Researcher: A tryptophan on a helix, beside a stretch of beta strand, marks this site on a DNA 3'-5' helicase from Emiliania huxleyi. The binder is a 73-residue minibinder.

Target: MAHSLGWLIAALQKEPEFTLVLVSTTKLCENVCKLLRDYEVSADCFHAQMAEEDKKVAQSNFEEAKVLVFVATMGSFGMGVHSSKPIKHVVHYGAPQSLEDYYNEVGRAGRDGAHARCTLILTSE

Starting binder: QILNVDGVDYEYEIFREIGDGYIRYIIEILKDDDIYIIMYETNEVDDVSEDELKEYENEALDIAKEIIRFNYQ

Modelled complex:
């Protein structure tokens, strides 16, 4: 499953851009973040199971756009959390919990008139 | 190519990638300032018929239509 993100890793190594990756579980969140870091892509992990100090650091890095990729579980990414720079790419690795959640999550992409990308990765089984 | 959703036409492109142990359909929809990309993957490449390939393609297109309905209508 994490190998399905090889195209994203290659793309970010070639052309870095601020990216939000949304995943279904805390285990997947940590595994995807580790995968990105193993390939030298700047990334932070964010989910409810993390220590509060680690959550504060990750949230600060996101808000200040200090990491290239922010990996979060769907639903953990708070409604009042804002980034100082536009998110250029939102990637859902797995189905969103609802179409309403999907709409709100992809609405974080783009602004300032620039094109943004919203990728949804689904498996047939 | 043109995808009609509830009487409205949307321009899209679709691609198929075949790799070791997977088939992936990639649909790109350009609307307004955003690009929506759907990657629909299967992990079963052995003994896949042309009918099954078409079925996967149609499933991917159905997902794209649902995203369009919810986000643009």
């Amino acid at each position: 499953m994490a190998h399905s993100l090889g195209w994203l890793i290659a793309a970010l190594q070639k052309e870095p851009e601020f990216t939000l990756v949304l995943v279904s579980t805390t285990k997947l969140c940590e595994n995807v973040c580790k995968l990105l870091r193993d390939y030298e892509v700047s990334a932070d992990c964010f989910h409810a199971q993390m220590a509060e100090e680690d959550k504060k650091v990750a949230q600060s890095n996101f808000e200040e756009a200090k990491v290239l990729v922010f990996v979060a579980t769907m639903g953990s990414f708070g409604m009042g959390v804002h980034s100082s720079k536009p998110i250029k790419h939102v990637v859902h690795y797995g189905a969103p919990q609802s179409l309403e959640d999907y709409y709100n999550e992809v609405g974080r992409a783009g602004r300032d008139g620039a094109h943004a990308r919203c990728t949804l990765i689904l498996t047939s089984e | 190519q043109i995808l009609n959703v509830d009487g409205v036409d949307y321009e899209y492109e679709i691609f198929r990638e075949i790799g070791d142990g997977y088939i992936r359909y990639i649909i790109e929809i350009l609307k307004d300032d955003d690009i929506y990309i759907i990657m629909y993957e299967t992990n079963e490449v052995d003994d896949v018929s042309e009918d099954e390939l078409k079925e996967y393609e149609n499933e991917a297109l159905d997902i794209a239509k649902e995203i369009i309905r919810f986000n643009y209508q």

Modeller: All structures and outcomes here are computed, and none is measured. That tryptophan is the target's W7. The binder's fourth strand, from I35 to E41, pairs backbone to backbone with the target's A116 to S124. The binder's helix lays I63, I67 and F70 against target L122, Y102 and the L99/E100/Y103 patch, respectively.

Researcher: Should I expect the binder mutant I35->Q/Y36->R/F70->V to bind better or worse than the start?

Modeller: Worse, by prediction, and in a different pose. Q35 bonds to target S124 instead of A116 and C118, R36 moves from C118 to T123, and V70 leaves the helical patch for H3 and S4. The original strand pairing is lost, though no one swap can be blamed.

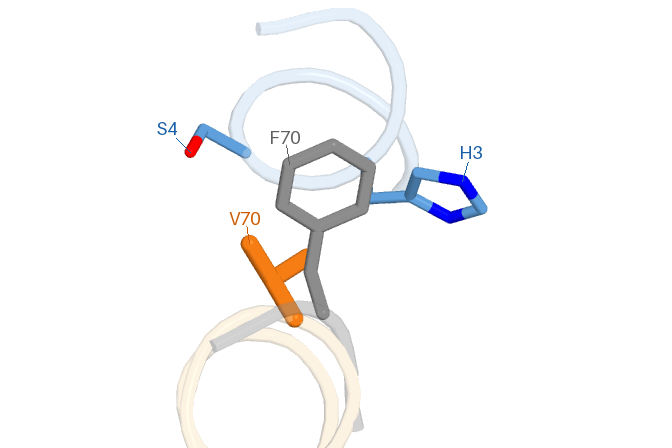
F70->V near target H3 and S4, with the old binder laid onto the new pose; old side chains are gray, new ones orange and target residues blue. Dashes in these pictures mark polar contacts in a single prediction; the text counts only contacts that most of the models share.

Researcher: Would D33->N/F70->Y loosen the hold?

Modeller: No, the predicted hold is about the same. In the binder's loop, N33 keeps the backbone hydrogen bond to target H115 and also leans against it. Y70 covers the same patch as phenylalanine, which apparently has room for a hydroxyl.

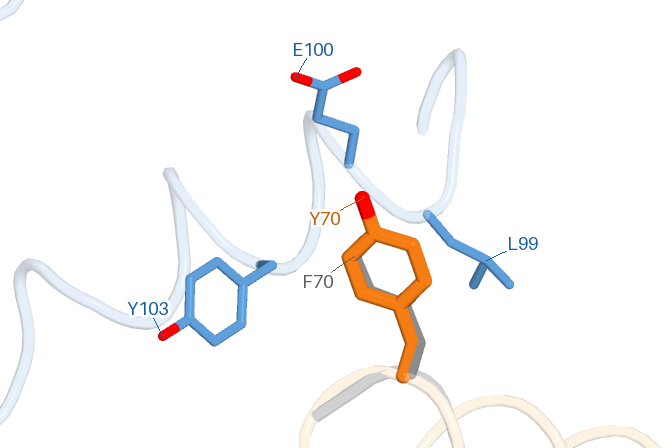
F70->Y with target L99, E100 and Y103.

Researcher: What does Y40->V/F70->Y do to the interaction?

Modeller: Little to its predicted strength, but the pose changes. Position 40 trades target L122 and S124 for R117, and Y70 lands on G6 and W7. This tie therefore says little about valine in the original arrangement, and the start remains the incumbent.

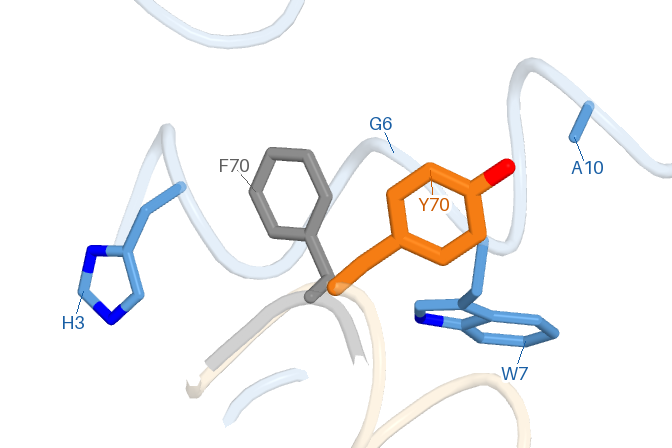
F70->Y with target H3, G6, W7 and A10, the old binder laid onto the new pose.

Researcher: Is the binder worse after I37->D/M39->H?

Modeller: Yes, far worse in prediction, with no reliable placement. Both positions sit in the paired strand, I37 against target T119 and M39 against W7, T119 and I121. Polar replacements probably pay to shed water on this largely nonpolar surface.

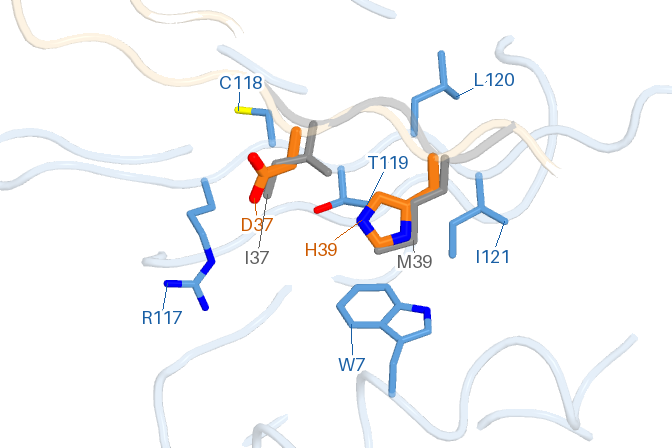
M39->H/I37->D on the earlier pose, with target W7 and R117 to I121.

Researcher: How is binding affected by D33->N/M39->I/E41->Y?

Modeller: Very negatively, the model says, and it settles on no pose. N33 is tolerated in an earlier mutant, so suspicion falls on the others. Branched isoleucine may lack methionine's reach toward target W7, and tyrosine replaces a glutamate that hydrogen-bonds to S4.

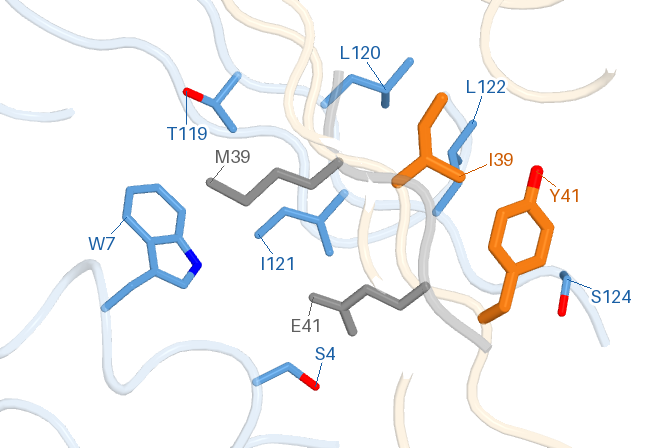
E41->Y/M39->I on the earlier pose, with target S4, W7, T119 to L122 and S124.

Researcher: Would Y36->I/I37->M mature affinity?

Modeller: No, predicted affinity erodes sharply and the docking is uncertain. The original side chains rest on target C118 and T119. Both replacements are hydrophobic, so shape may matter as much as greasiness.

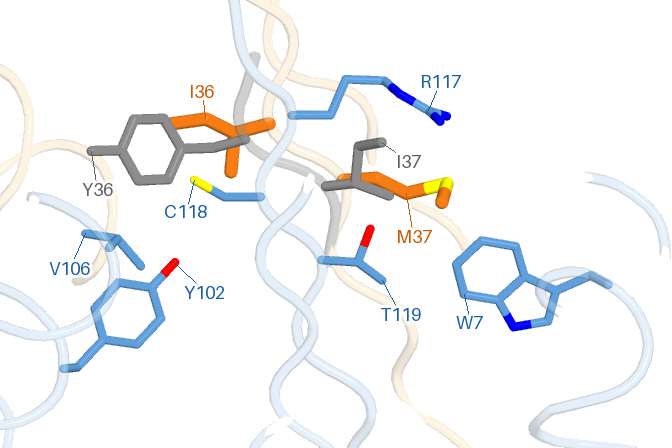
I37->M/Y36->I with target W7, Y102, V106 and R117 to T119.

Researcher: Better or worse with D33->Y/M39->Y/I67->V?

Modeller: Worse; predicted binding drops, without a dependable pose. A rigid ring may fit poorly where M39 meets target W7, and valine shortens the side chain reaching Y102. The loop residue beside H115 changes too, so the causes stay tangled.

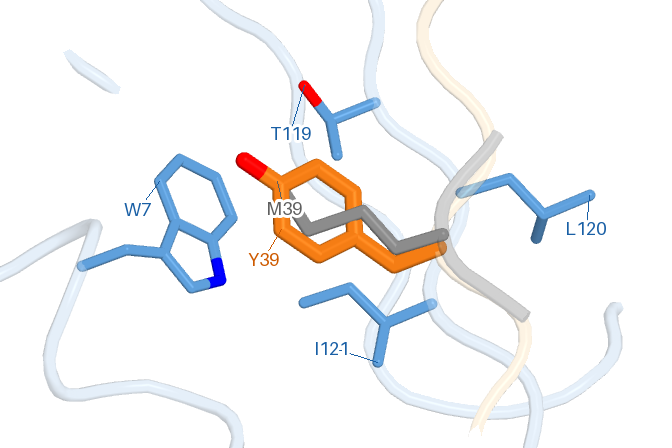
M39->Y with target W7 and T119 to I121.

Researcher: Do you expect Y40->I/E41->I/F70->I to loosen the hold?

Modeller: Yes, greatly, and the model cannot place the binder with confidence. Isoleucine suits strands, but it cannot make E41's side-chain bond to target S4. The rings against L122 and Y103 also disappear.

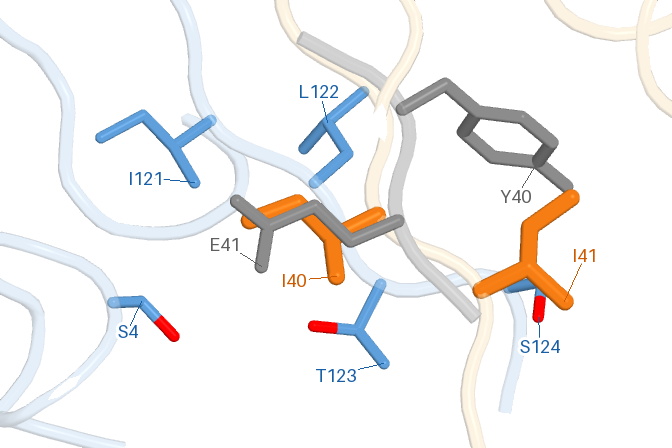
E41->I/Y40->I on the earlier pose, with target S4 and I121 to S124.

Researcher: Say what I35->T/F70->L/N71->A does to the interaction.

Modeller: It tightens the modelled interaction, making this mutant the incumbent. T35 keeps the backbone pairing with target A116 and C118 but no longer leans on R117. L70 keeps L99 and Y103 and exchanges E100 for Y102, plausibly a better match for a nonpolar side chain. Position 71 only grazes the target before and after. The credit belongs to the set.

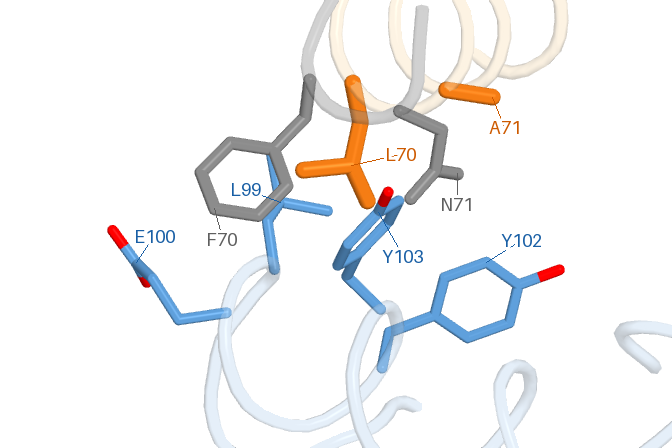
F70->L/N71->A with target L99, E100, Y102 and Y103.

Researcher: Is E28->T/Y40->I/E41->I worse than that incumbent?

Modeller: Yes, predicted binding is far worse, with no trustworthy pose. E28 has no lasting target contact, so the repeated isoleucine pair is the likelier cause, again removing the ring against target L122 and the side-chain bond to S4.

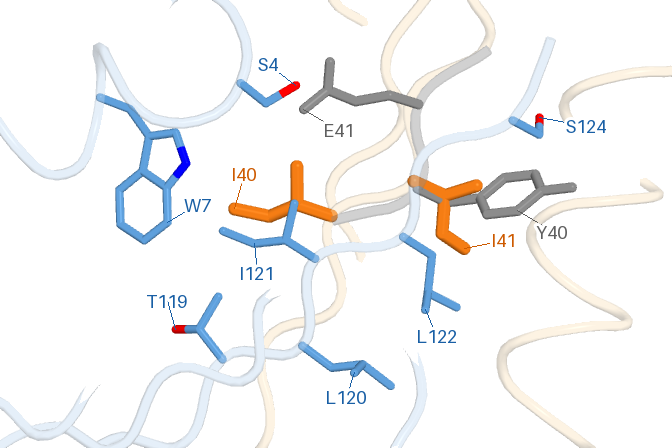
Y40->I/E41->I with target S4, W7, T119 to L122 and S124.

Researcher: How does D33->Y/I37->W affect binding?

Modeller: Very negatively in the prediction, which leaves the placement unresolved. Tryptophan may be too bulky where I37 meets target T119, and tyrosine may disturb the loop against H115.

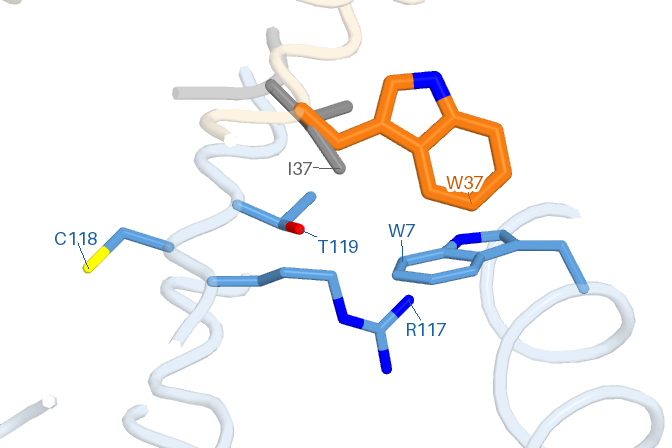
I37->W with target W7 and R117 to T119.

Researcher: Is I2->Y/Y36->I/L70->Y affinity-maturing?

Modeller: No, computed affinity erodes. Binder position 2 stays off the interface, and I36 only skims target Y102 and C118. Y70 gives up Y102 for E100, hydrogen-bonding to its backbone. I67 gains target L120, while T42 loses its bond to S124. The new contacts apparently fail to repay the losses.

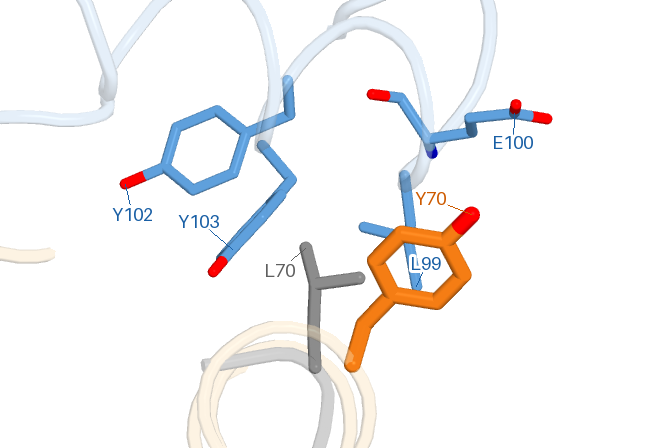
L70->Y with target L99, E100, Y102 and Y103.

Researcher: Would T35->I/M39->F/Y40->D bind better or worse?

Modeller: Far worse, as modelled, and no pose is convincing. I35 merely restores the starting residue. More likely culprits are the stiff ring near target W7 and the charge replacing tyrosine against nonpolar L122.

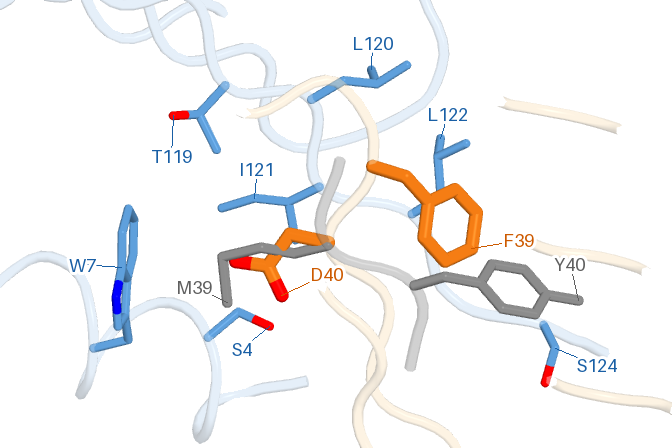
M39->F/Y40->D on the earlier pose, with target S4, W7, T119 to L122 and S124.

Researcher: Would D33->N/E41->I loosen the hold?

Modeller: Yes, the predicted hold is much looser and the pose uncertain. Since N33 is tolerated elsewhere, beside target H115, I suspect the loss of glutamate's bond to S4.

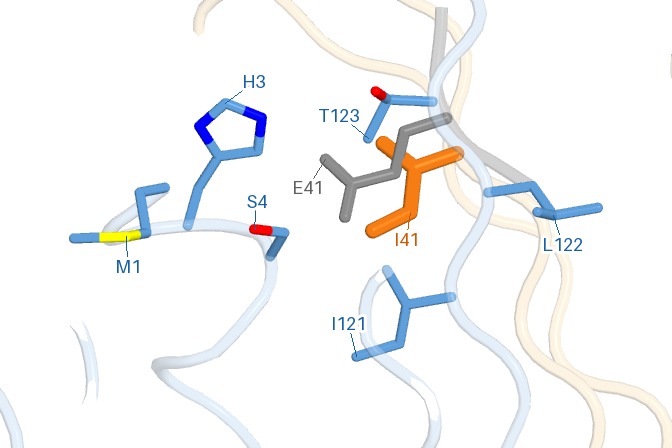
E41->I with target M1, H3, S4 and I121 to T123.

Researcher: What does D33->N/D34->K do to the interaction?

Modeller: It tightens the predicted interaction greatly, and this becomes the incumbent. N33 shifts from target H115 to hydrogen-bond with the backbones of G110 and A114, lie against G113 and pair with A116. D34 only brushes H115 and A116, whereas K34 rests on A109 and C118. Nearby, T35 gains a bond to H115 and I37 reaches R117; farther off, Y56 meets S124. Removing adjacent negative charges may let the binder's loop settle against the target's. N33 brings no gain in earlier combinations, so K34 or the partnership probably matters.

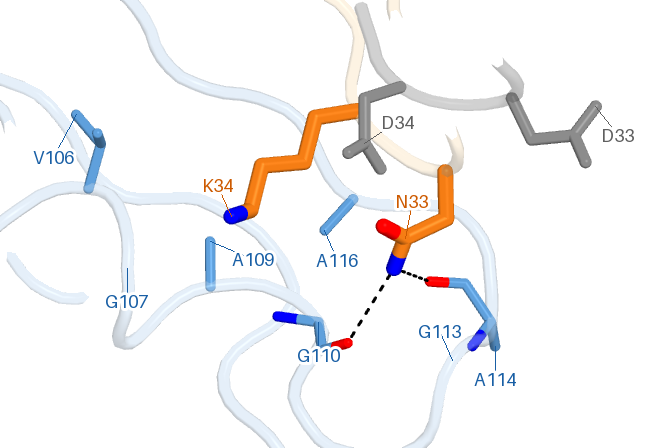
D33->N/D34->K with target V106, G107, A109, G110, G113, A114 and A116.

Researcher: Is the binder worse after Y36->F/E41->I?

Modeller: Yes, it is predicted to bind worse. F36 adds target V106 to its C118 contact. I41 keeps the strand pairing and still touches S4, but loses the hydrogen bond to it and an extra backbone bond to S124. Y56 also leaves S124. That again suggests position 41 needs a polar tip.

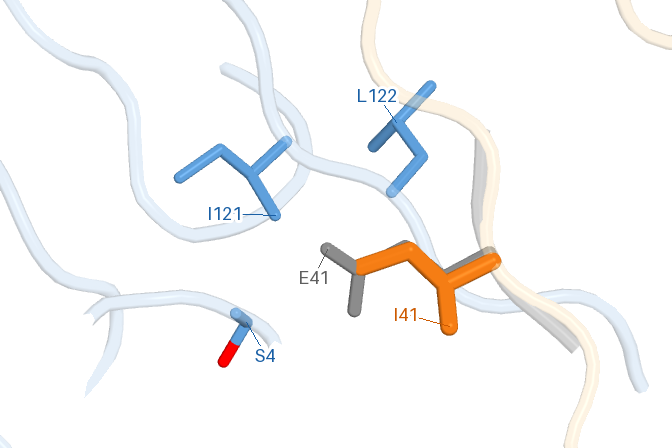
E41->I with target S4, I121 and L122.

Researcher: How is binding affected by D6->N/E41->I/T42->P?

Modeller: Very negatively, by prediction. Binder position 6 has no stable contact either way. I41 again lacks the bond to target S4, and proline, unable to donate a hydrogen bond, loses T42's link to S124. N43 picks up a backbone bond there, but Y56 leaves S124 and M39 leaves T119. The strand's end seems to lose its fit.

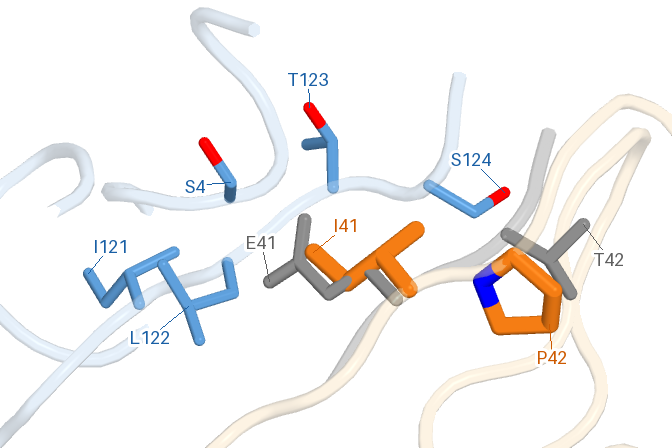
E41->I/T42->P with target S4 and I121 to S124.

Researcher: Would T35->Q/L70->E/Q73->K mature affinity?

Modeller: No, predicted affinity falls. Q35 stays paired and touches target R117 but loses the bond to H115. E70 keeps only L99, suggesting that a charge suits the Y102/Y103 patch poorly. K73 drops a faint contact with Y103, while K34 loses A109 and Y56 loses S124.

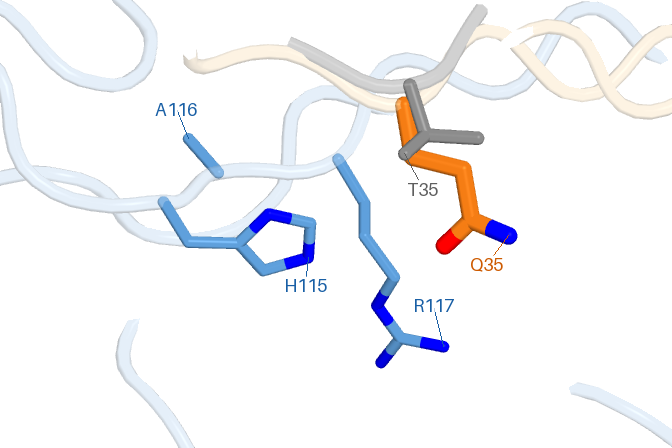
T35->Q with target H115, A116 and R117.

Researcher: Which design is best overall?

Modeller: The one carrying D33->N/D34->K/I35->T/F70->L/N71->A. It is predicted to bind far better than the start, with a confidently modelled interface.

Final binder: QILNVDGVDYEYEIFREIGDGYIRYIIEILKDNKTYIIMYETNEVDDVSEDELKEYENEALDIAKEIIRLAYQ

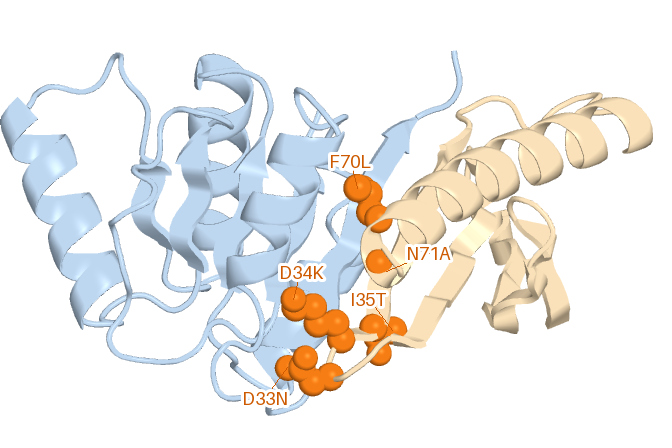
The final complex, with the target pale blue, the binder pale orange and side chains that differ from the start as orange spheres.

Researcher: What does this target want from a binder?

Modeller: The predictions favor a strand paired along target A116 to S124, with polar anchors at both ends. At one end, binder N33, K34 and T35 engage the target's A109 to A116 stretch. At the other, E41 and T42 hydrogen-bond to target S4 and S124. Between them, the favored side chains are tyrosine at 36 and 40, isoleucine at 37 and flexible methionine at 39, against target W7. The binder's helix supplies nonpolar I63, I67 and L70 for target L122, L99, Y102 and Y103.

The predictions disfavor acids at 37, 40 or 70, rings at 37 or 39, isoleucine at 36 or 41, and proline at 42. Every swap here comes in combination, so these preferences are inferences, best supported for keeping M39 and E41.